Biochemist: The target is a cysteine-rich KTR domain-containing protein from Eubacteriales.

Target sequence: MQRAAKPAKLAVKNGWIICPVCKQRTHQHVGPNVEAKGLELWCHRCKTVHVVNIVGGQCFLVSPCR

Starting minibinder: MNPPYVRLFAHAPLSGGDTISVGQDADGNPAAEIFDERYDMPYYFTHAELRRMVRRSPRRYARAVRRMRRPGEAMRAAREIIRIIREALQ

Backbone model:
């Protein structure tokens, strides 16, 4: 049974978003007051782009569950 | 130190593994983070500091600032500001 899909939460360490692919710190800091909707987050290490929402110091992938 | 923006619209690579983010501060003006890979540190820029950095393109920057306040235009305006900053850093 699948509940209504929740966006996958990316790890955040010391305010820095962690890339979900390579597990390394990205260069994007999130403060408690920063909001983003549909931000294209680039990981400098694995060269991937992740579309994310940021709210309340947390980061969520914008990815429809399939 | 907290980023100077409250809404973040664009994030992009720069040279050497550096990155840049452009958002909007509480007054509706652009603000930015440039992450320096070499020193593993973010540097934050207010609207006033960005305006000085891009002073060779003052009208182009002013247009992007106005565009950023229009509904639905903030991401495109932020990307334009990234382009202006890249040119200024060359």

Structural biologist: Every structure and every effect on binding here is a computational prediction, with nothing measured.

Biochemist: Is a binder with H11Y+T19K+E33H+D40W predicted to be stronger or weaker than the starting design?

Structural biologist: Far weaker, with no reliable placement on the target. Originally, binder H11 hydrogen-bonds to target Q28 and the W42 backbone, T19 hydrogen-bonds to target H27, and D40 forms a salt bridge with target R25. Binder E33 only grazes the surface. Bulkier replacements may disrupt those polar contacts, but no single swap can be blamed.

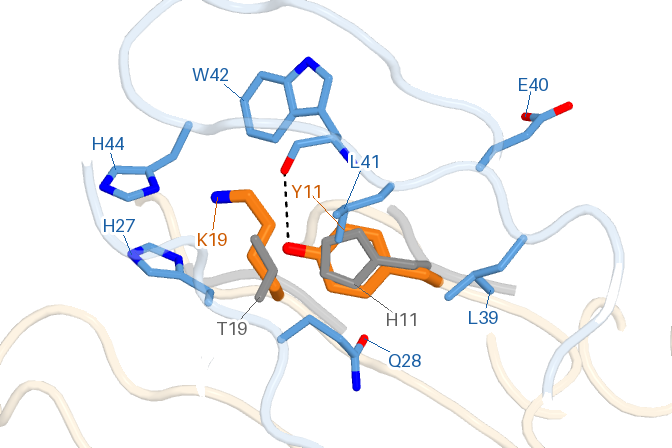
H11Y and T19K near target H27, Q28 and W42, with old side chains gray, new ones orange and target residues blue. Dashes in these pictures mark polar contacts in a single prediction; a bond that most other predictions lack is treated as absent in the text.

Biochemist: Does E37I leave predicted binding intact?

Structural biologist: No, it impairs it. The binder's loop glutamate both lies against target H27 and hydrogen-bonds to it. Isoleucine keeps the packing but has no polar group, and the bond from binder G17's backbone to H27 also goes. That histidine seems to prefer a polar partner.

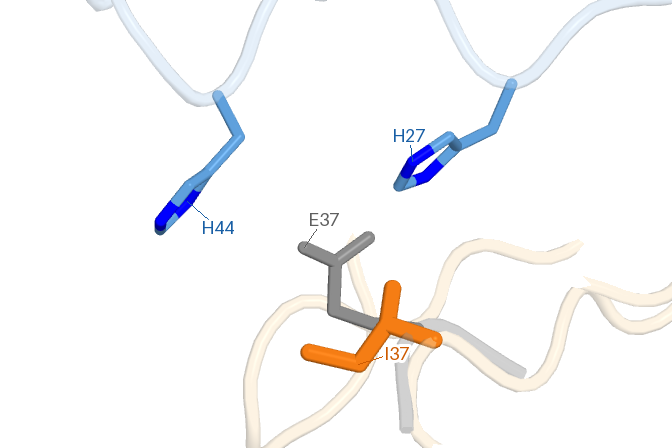
E37I beside target H27 and H44.

Biochemist: Is D40E expected to harm or help the complex?

Structural biologist: Harm it. In the binder's fourth strand, glutamate keeps aspartate's charge but adds a methylene, and the salt bridge to target R25 fades to a glancing contact. Whether that causes the decline is uncertain.

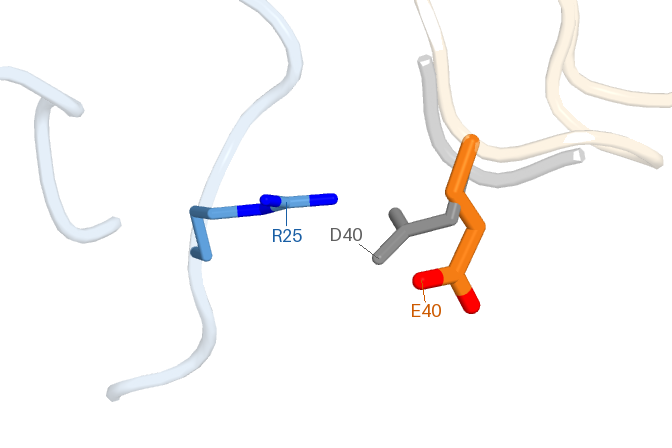
D40E beside target R25.

Biochemist: Suppose S21R were present. Would the modelled binder be poorer?

Structural biologist: Yes, far poorer, with no dependable bound arrangement. The small serine in the binder's second strand hydrogen-bonds to target Q28. I infer that a long, charged arginine cannot fit there.

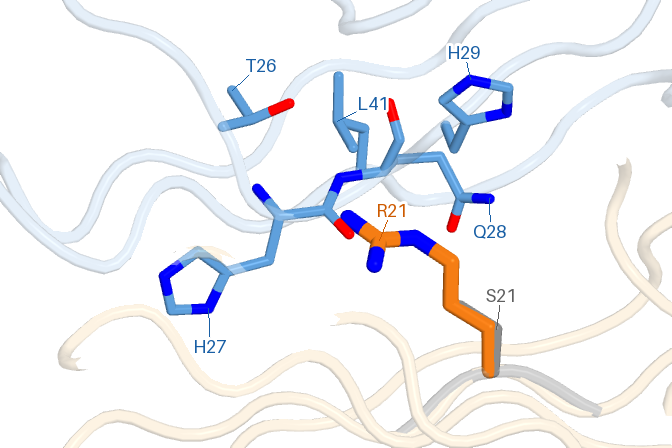
S21R laid onto the earlier design's pose, near target H27, Q28 and H29.

Biochemist: Does F9A+S21N+E37Y+P42N compromise predicted recognition?

Structural biologist: Yes, severely, and the model cannot settle on a complex. The swaps replace binder S21's bond to target Q28, E37's bond to target H27 and P42's packing against target W16, while F9 only brushes target L39. Their effects cannot be separated.

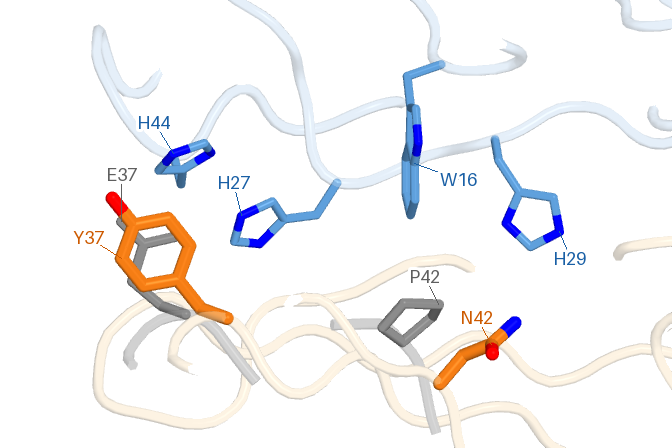
E37Y and P42N near target W16, H27 and H29.

Biochemist: Should we expect stronger or weaker binding from P3Y+F35S+E37L+D40Y?

Structural biologist: Much weaker, again without a trustworthy placement. Binder P3 only skims target H29 and V34, but F35 rests against target W16 and H27, a surface serine is too small to cover. The acidic partners of target H27 and R25 go too, so several causes are plausible.

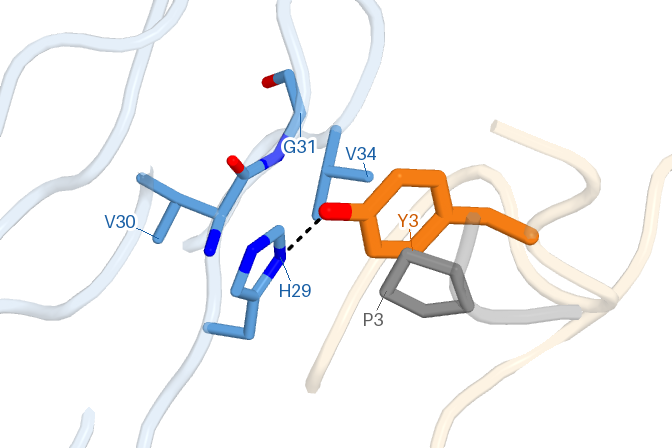
P3Y near target H29, G31 and V34.

Biochemist: Does modelled binding survive V6T?

Structural biologist: Yes, essentially untouched. This position in the binder's first strand pairs with target E35 backbone to backbone, which threonine, branched like valine, preserves. Neighbouring binder Y5 loses its hydrogen bond to target Q28 at no evident cost. The starting sequence remains the working design.

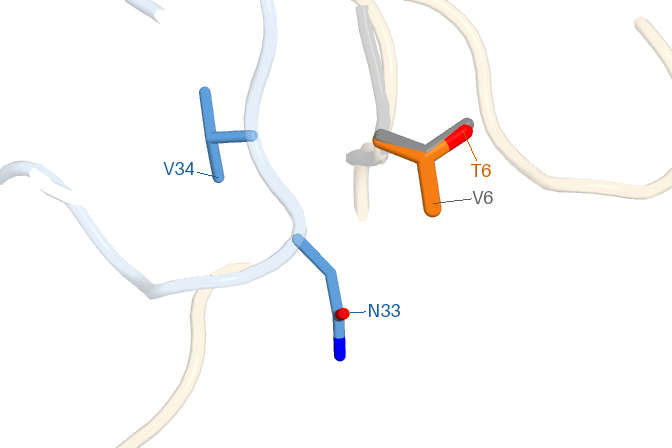
V6T beside target N33 and V34.

Biochemist: Is H11N harmful or helpful in the prediction?

Structural biologist: Helpful, and it joins the working design. In the binder's first strand, asparagine keeps histidine's hydrogen bonds to target Q28 and the W42 backbone, along with its packing on L39 and L41. Packing on W42 disappears, as does binder G17's bond to target H27. A compact amide may make the retained bonds more comfortably, though the contacts alone don't explain the gain.

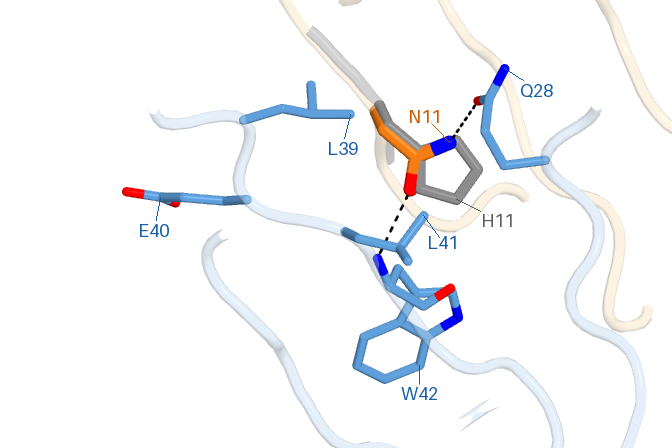
H11N among target Q28, L39, L41 and W42.

Biochemist: With P42Y, would we expect a poorer binder?

Structural biologist: No, one about as good as before. Tyrosine keeps proline's contact with target W16 and reaches H29, which binder E33 and Y44 now hydrogen-bond to as well. Extra contacts need not mean a better design, and proline stays.

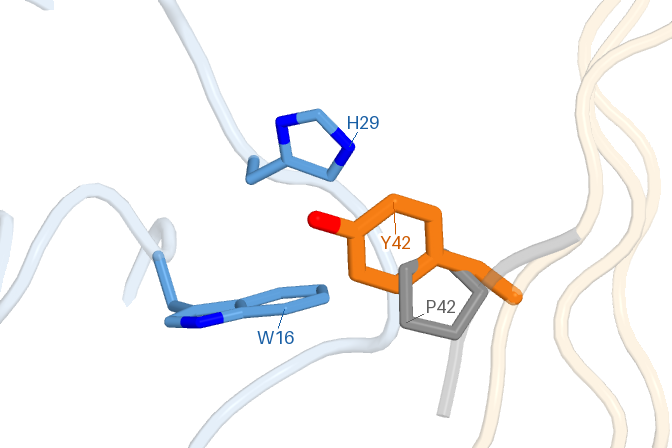
P42Y beside target W16 and H29.

Biochemist: Does M1N compromise recognition in the model?

Structural biologist: No, recognition is unaffected. Neither residue at the binder's N-terminus touches the target consistently. Binder L8 shifts its packing from target Q28 to V34, and the swap is not kept.

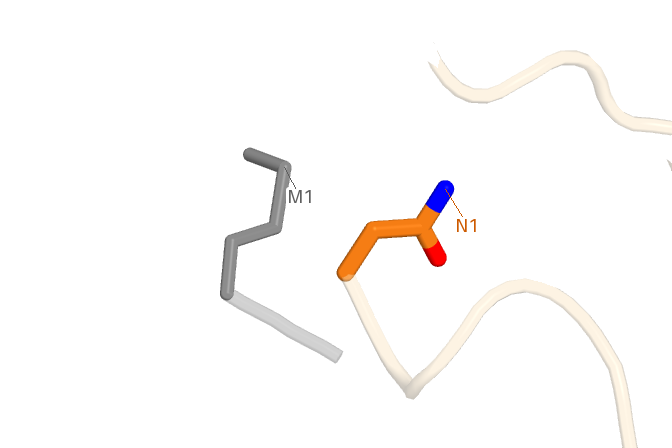
M1N, with the old binder laid onto the new pose and no target residue close enough to draw.

Biochemist: Is D40K predicted to bind more strongly or more weakly than the working design?

Structural biologist: Neither; it comes out equivalent. Lysine reverses the charge and gives up the salt bridge, barely reaching target R25. That bridge therefore looks dispensable here, which cautions against blaming its loss alone for the earlier D40E result. Aspartate stays.

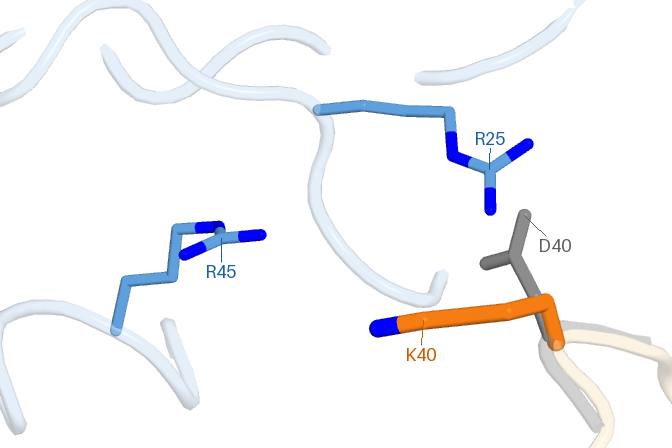
D40K near target R25 and R45.

Biochemist: Does V6T+E33W+F35Y+M53L leave computed binding intact?

Structural biologist: Yes, and improves it, so all four enter the working design. In the binder's third strand, E33 hardly met the target, whereas W33 lies against target W16 and H29 and hydrogen-bonds to the H27 backbone. Binder Y35 keeps phenylalanine's packing on W16 and H27, and adds packing and a hydrogen bond to target R25. Binder T6 retains its backbone pairing, and helical position 53 has no lasting contact either way. Aromatics with polar groups plausibly suit this patch of rings and arginine, but the credit belongs to the set.

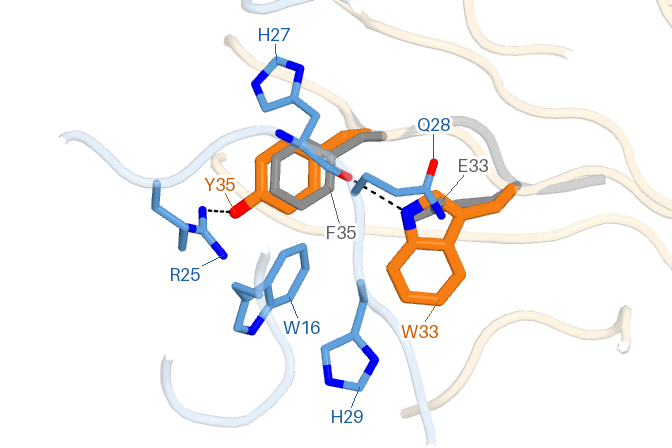
F35Y and E33W near target W16, R25, H27 and H29.

Biochemist: Would Y35H harm or help the modelled complex?

Structural biologist: Harm it greatly. Histidine still meets target W16 and H27 but loses tyrosine's packing and hydrogen bond with R25. Binder W33 also loses its bond to the target's H27 backbone. Tyrosine's reach and hydroxyl may steady the whole patch.

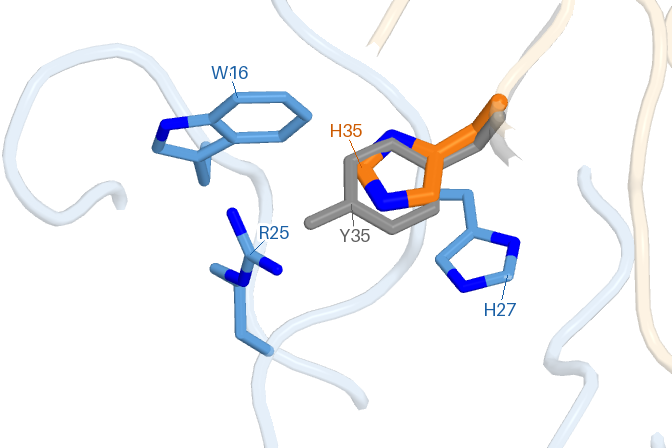
Y35H near target W16, R25 and H27.

Biochemist: Suppose T6V restores the valine. Is the predicted binder poorer?

Structural biologist: Yes, poorer. Pairing with target E35 persists, and binder V6 and P3 gain backbone bonds to target N33. However, P3 leaves target H29, and binder Y5 abandons target Q28 and V34 for E35. Threonine may position this segment better in the working design, although it was neutral in the starting one.

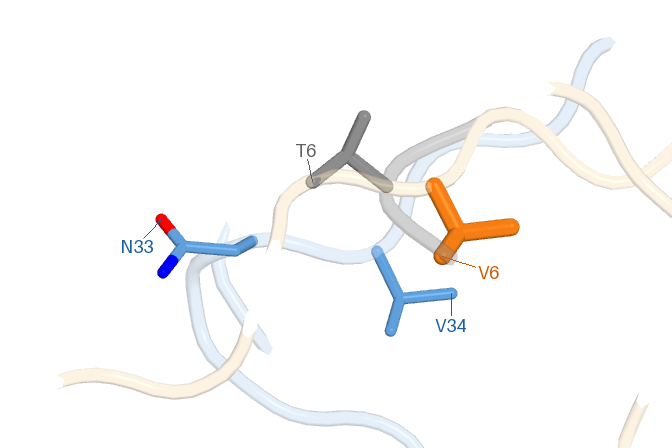
T6V beside target N33 and V34.

Biochemist: Is N11H+Y35F+E37Y+P71R expected to compromise recognition?

Structural biologist: Yes, severely. Binder H11 and T19 regain packing on target W42, but H11 lacks the bond to its backbone. Binder F35 loses target R25, Y37 scarcely meets target H27, and W33 loses its bond to the H27 backbone. Binder position 71 stays clear of the target. The lost hydrogen bonds are likely contributors, though no swap is isolated.

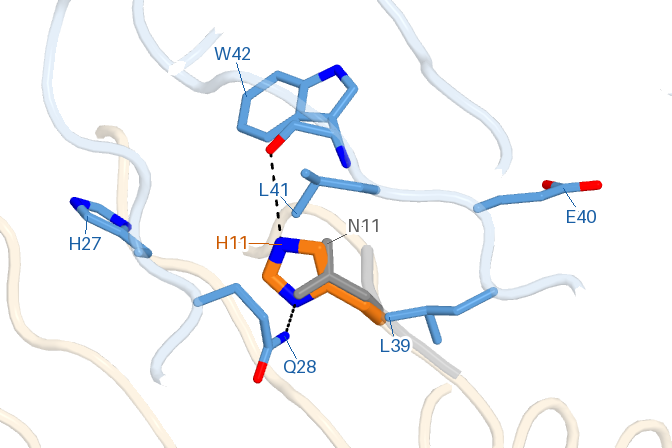
N11H near target Q28, L39, L41 and W42.

Biochemist: Stronger or weaker with N2P, according to the model?

Structural biologist: Far weaker. Binder N2 only brushes target H29 and G31, and proline makes no lasting contact. The losses spread: binder P3 leaves target H29, W33 loses its bond to the target's H27 backbone, and Y35 stops packing on target R25. Proline restricts backbone shape, so it may redirect the N-terminal loop and unsettle the adjoining patch.

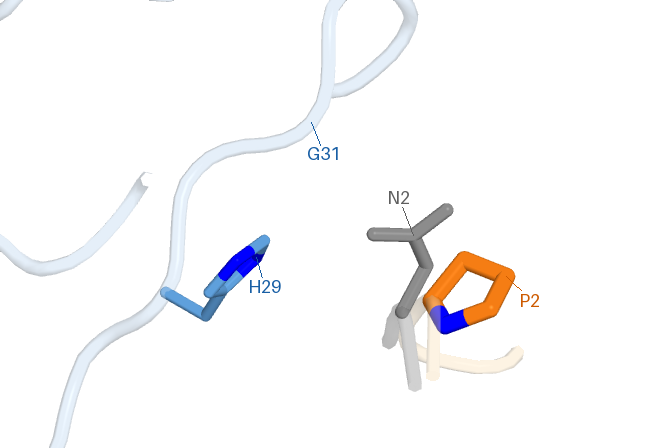
N2P near target H29 and G31.

Biochemist: Does predicted binding hold up with G17I+S21F+E37I+M75L?

Structural biologist: No, it is badly impaired, and no convincing complex emerges. Binder G17 and M75 make only marginal contacts, but S21 and E37 hydrogen-bond to target Q28 and H27, which their hydrophobic replacements cannot do. That fits the earlier single swaps at those positions, without showing which matters most.

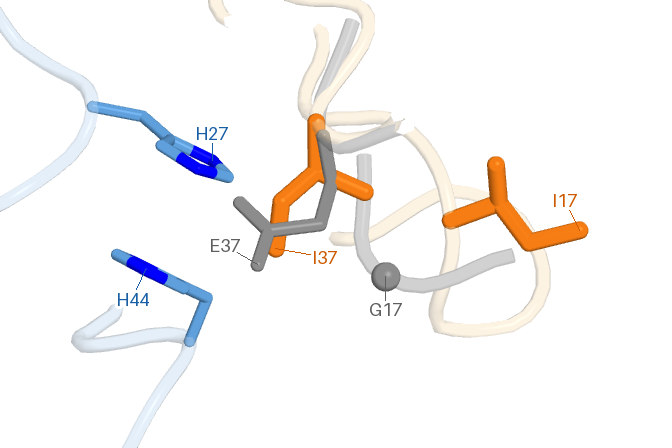
E37I and G17I laid onto the earlier design's pose, near target H27 and H44.

Biochemist: In the current working design, is D40E computed to be harmful or helpful?

Structural biologist: Neither; roughly neutral, and aspartate stays. The salt bridge to target R25 goes, and glutamate finds no steady partner. Binder Y35 now engages R25 and might compensate, but D40K was tolerated without it, so the contacts don't fully explain why this swap hurt earlier.

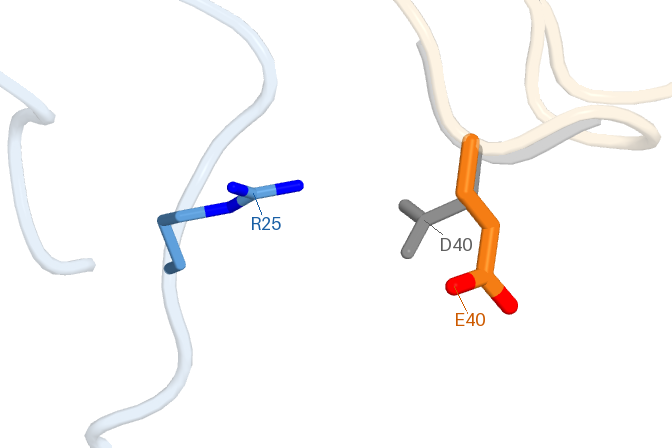
D40E beside target R25.

Biochemist: Would Y5I make for a poorer binder in the prediction?

Structural biologist: Yes, a poorer one. The binder's loop tyrosine hydrogen-bonds to target Q28 and rests on V34, whereas isoleucine only grazes V34. Binder P3's packing on target H29 and Y35's on target R25 also go. The long ring probably helps seat the N-terminal segment.

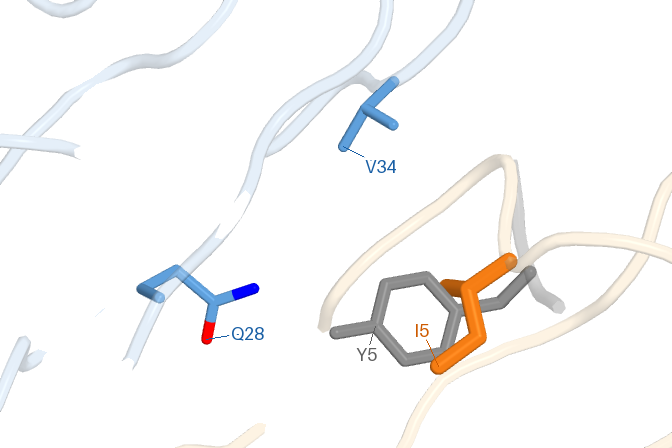
Y5I near target Q28 and V34.

Biochemist: Which design is best overall?

Structural biologist: The one carrying V6T+H11N+E33W+F35Y+M53L. It is predicted to bind far better than the start, with a confidently modelled interface.

Final sequence: MNPPYTRLFANAPLSGGDTISVGQDADGNPAAWIYDERYDMPYYFTHAELRRLVRRSPRRYARAVRRMRRPGEAMRAAREIIRIIREALQ

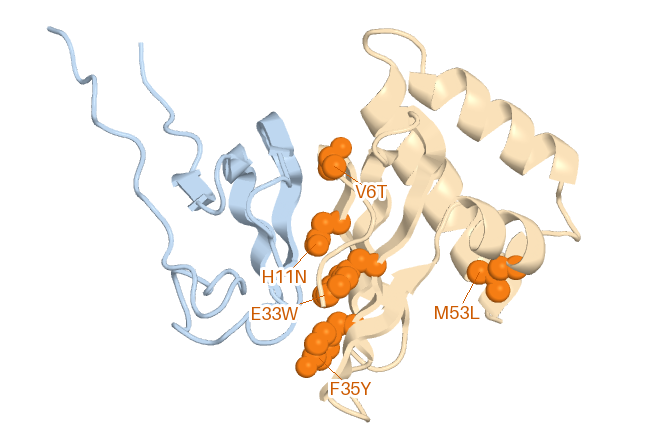
The whole final complex, with the target pale blue, the binder pale orange and side chains that differ from the start as orange spheres.

Biochemist: What does this target want from a binder?

Structural biologist: The predictions favor a strand that pairs with target E35 through the backbone of binder positions 6 and 8, with threonine at 6 in this setting and L8 against target Q28 and L39. Around target Q28, they favor hydrogen-bonding side chains: tyrosine at binder position 5, compact asparagine at 11 and small serine at 21. Target H27 takes polar partners in binder T19 and E37.

Over target W16, R25, H27 and H29, they favor large aromatics that also hydrogen-bond. Binder Y35 has the more direct support, since W33 is never tested alone. The best design also has a salt bridge from binder R79 to target E40, whose importance is untested, while binder positions 1, 40 and 42 tolerate some change.

The predictions argue against proline at binder position 2, isoleucine at 5 or 37, a bulky residue such as arginine at 21, and shortening the tyrosine at 35.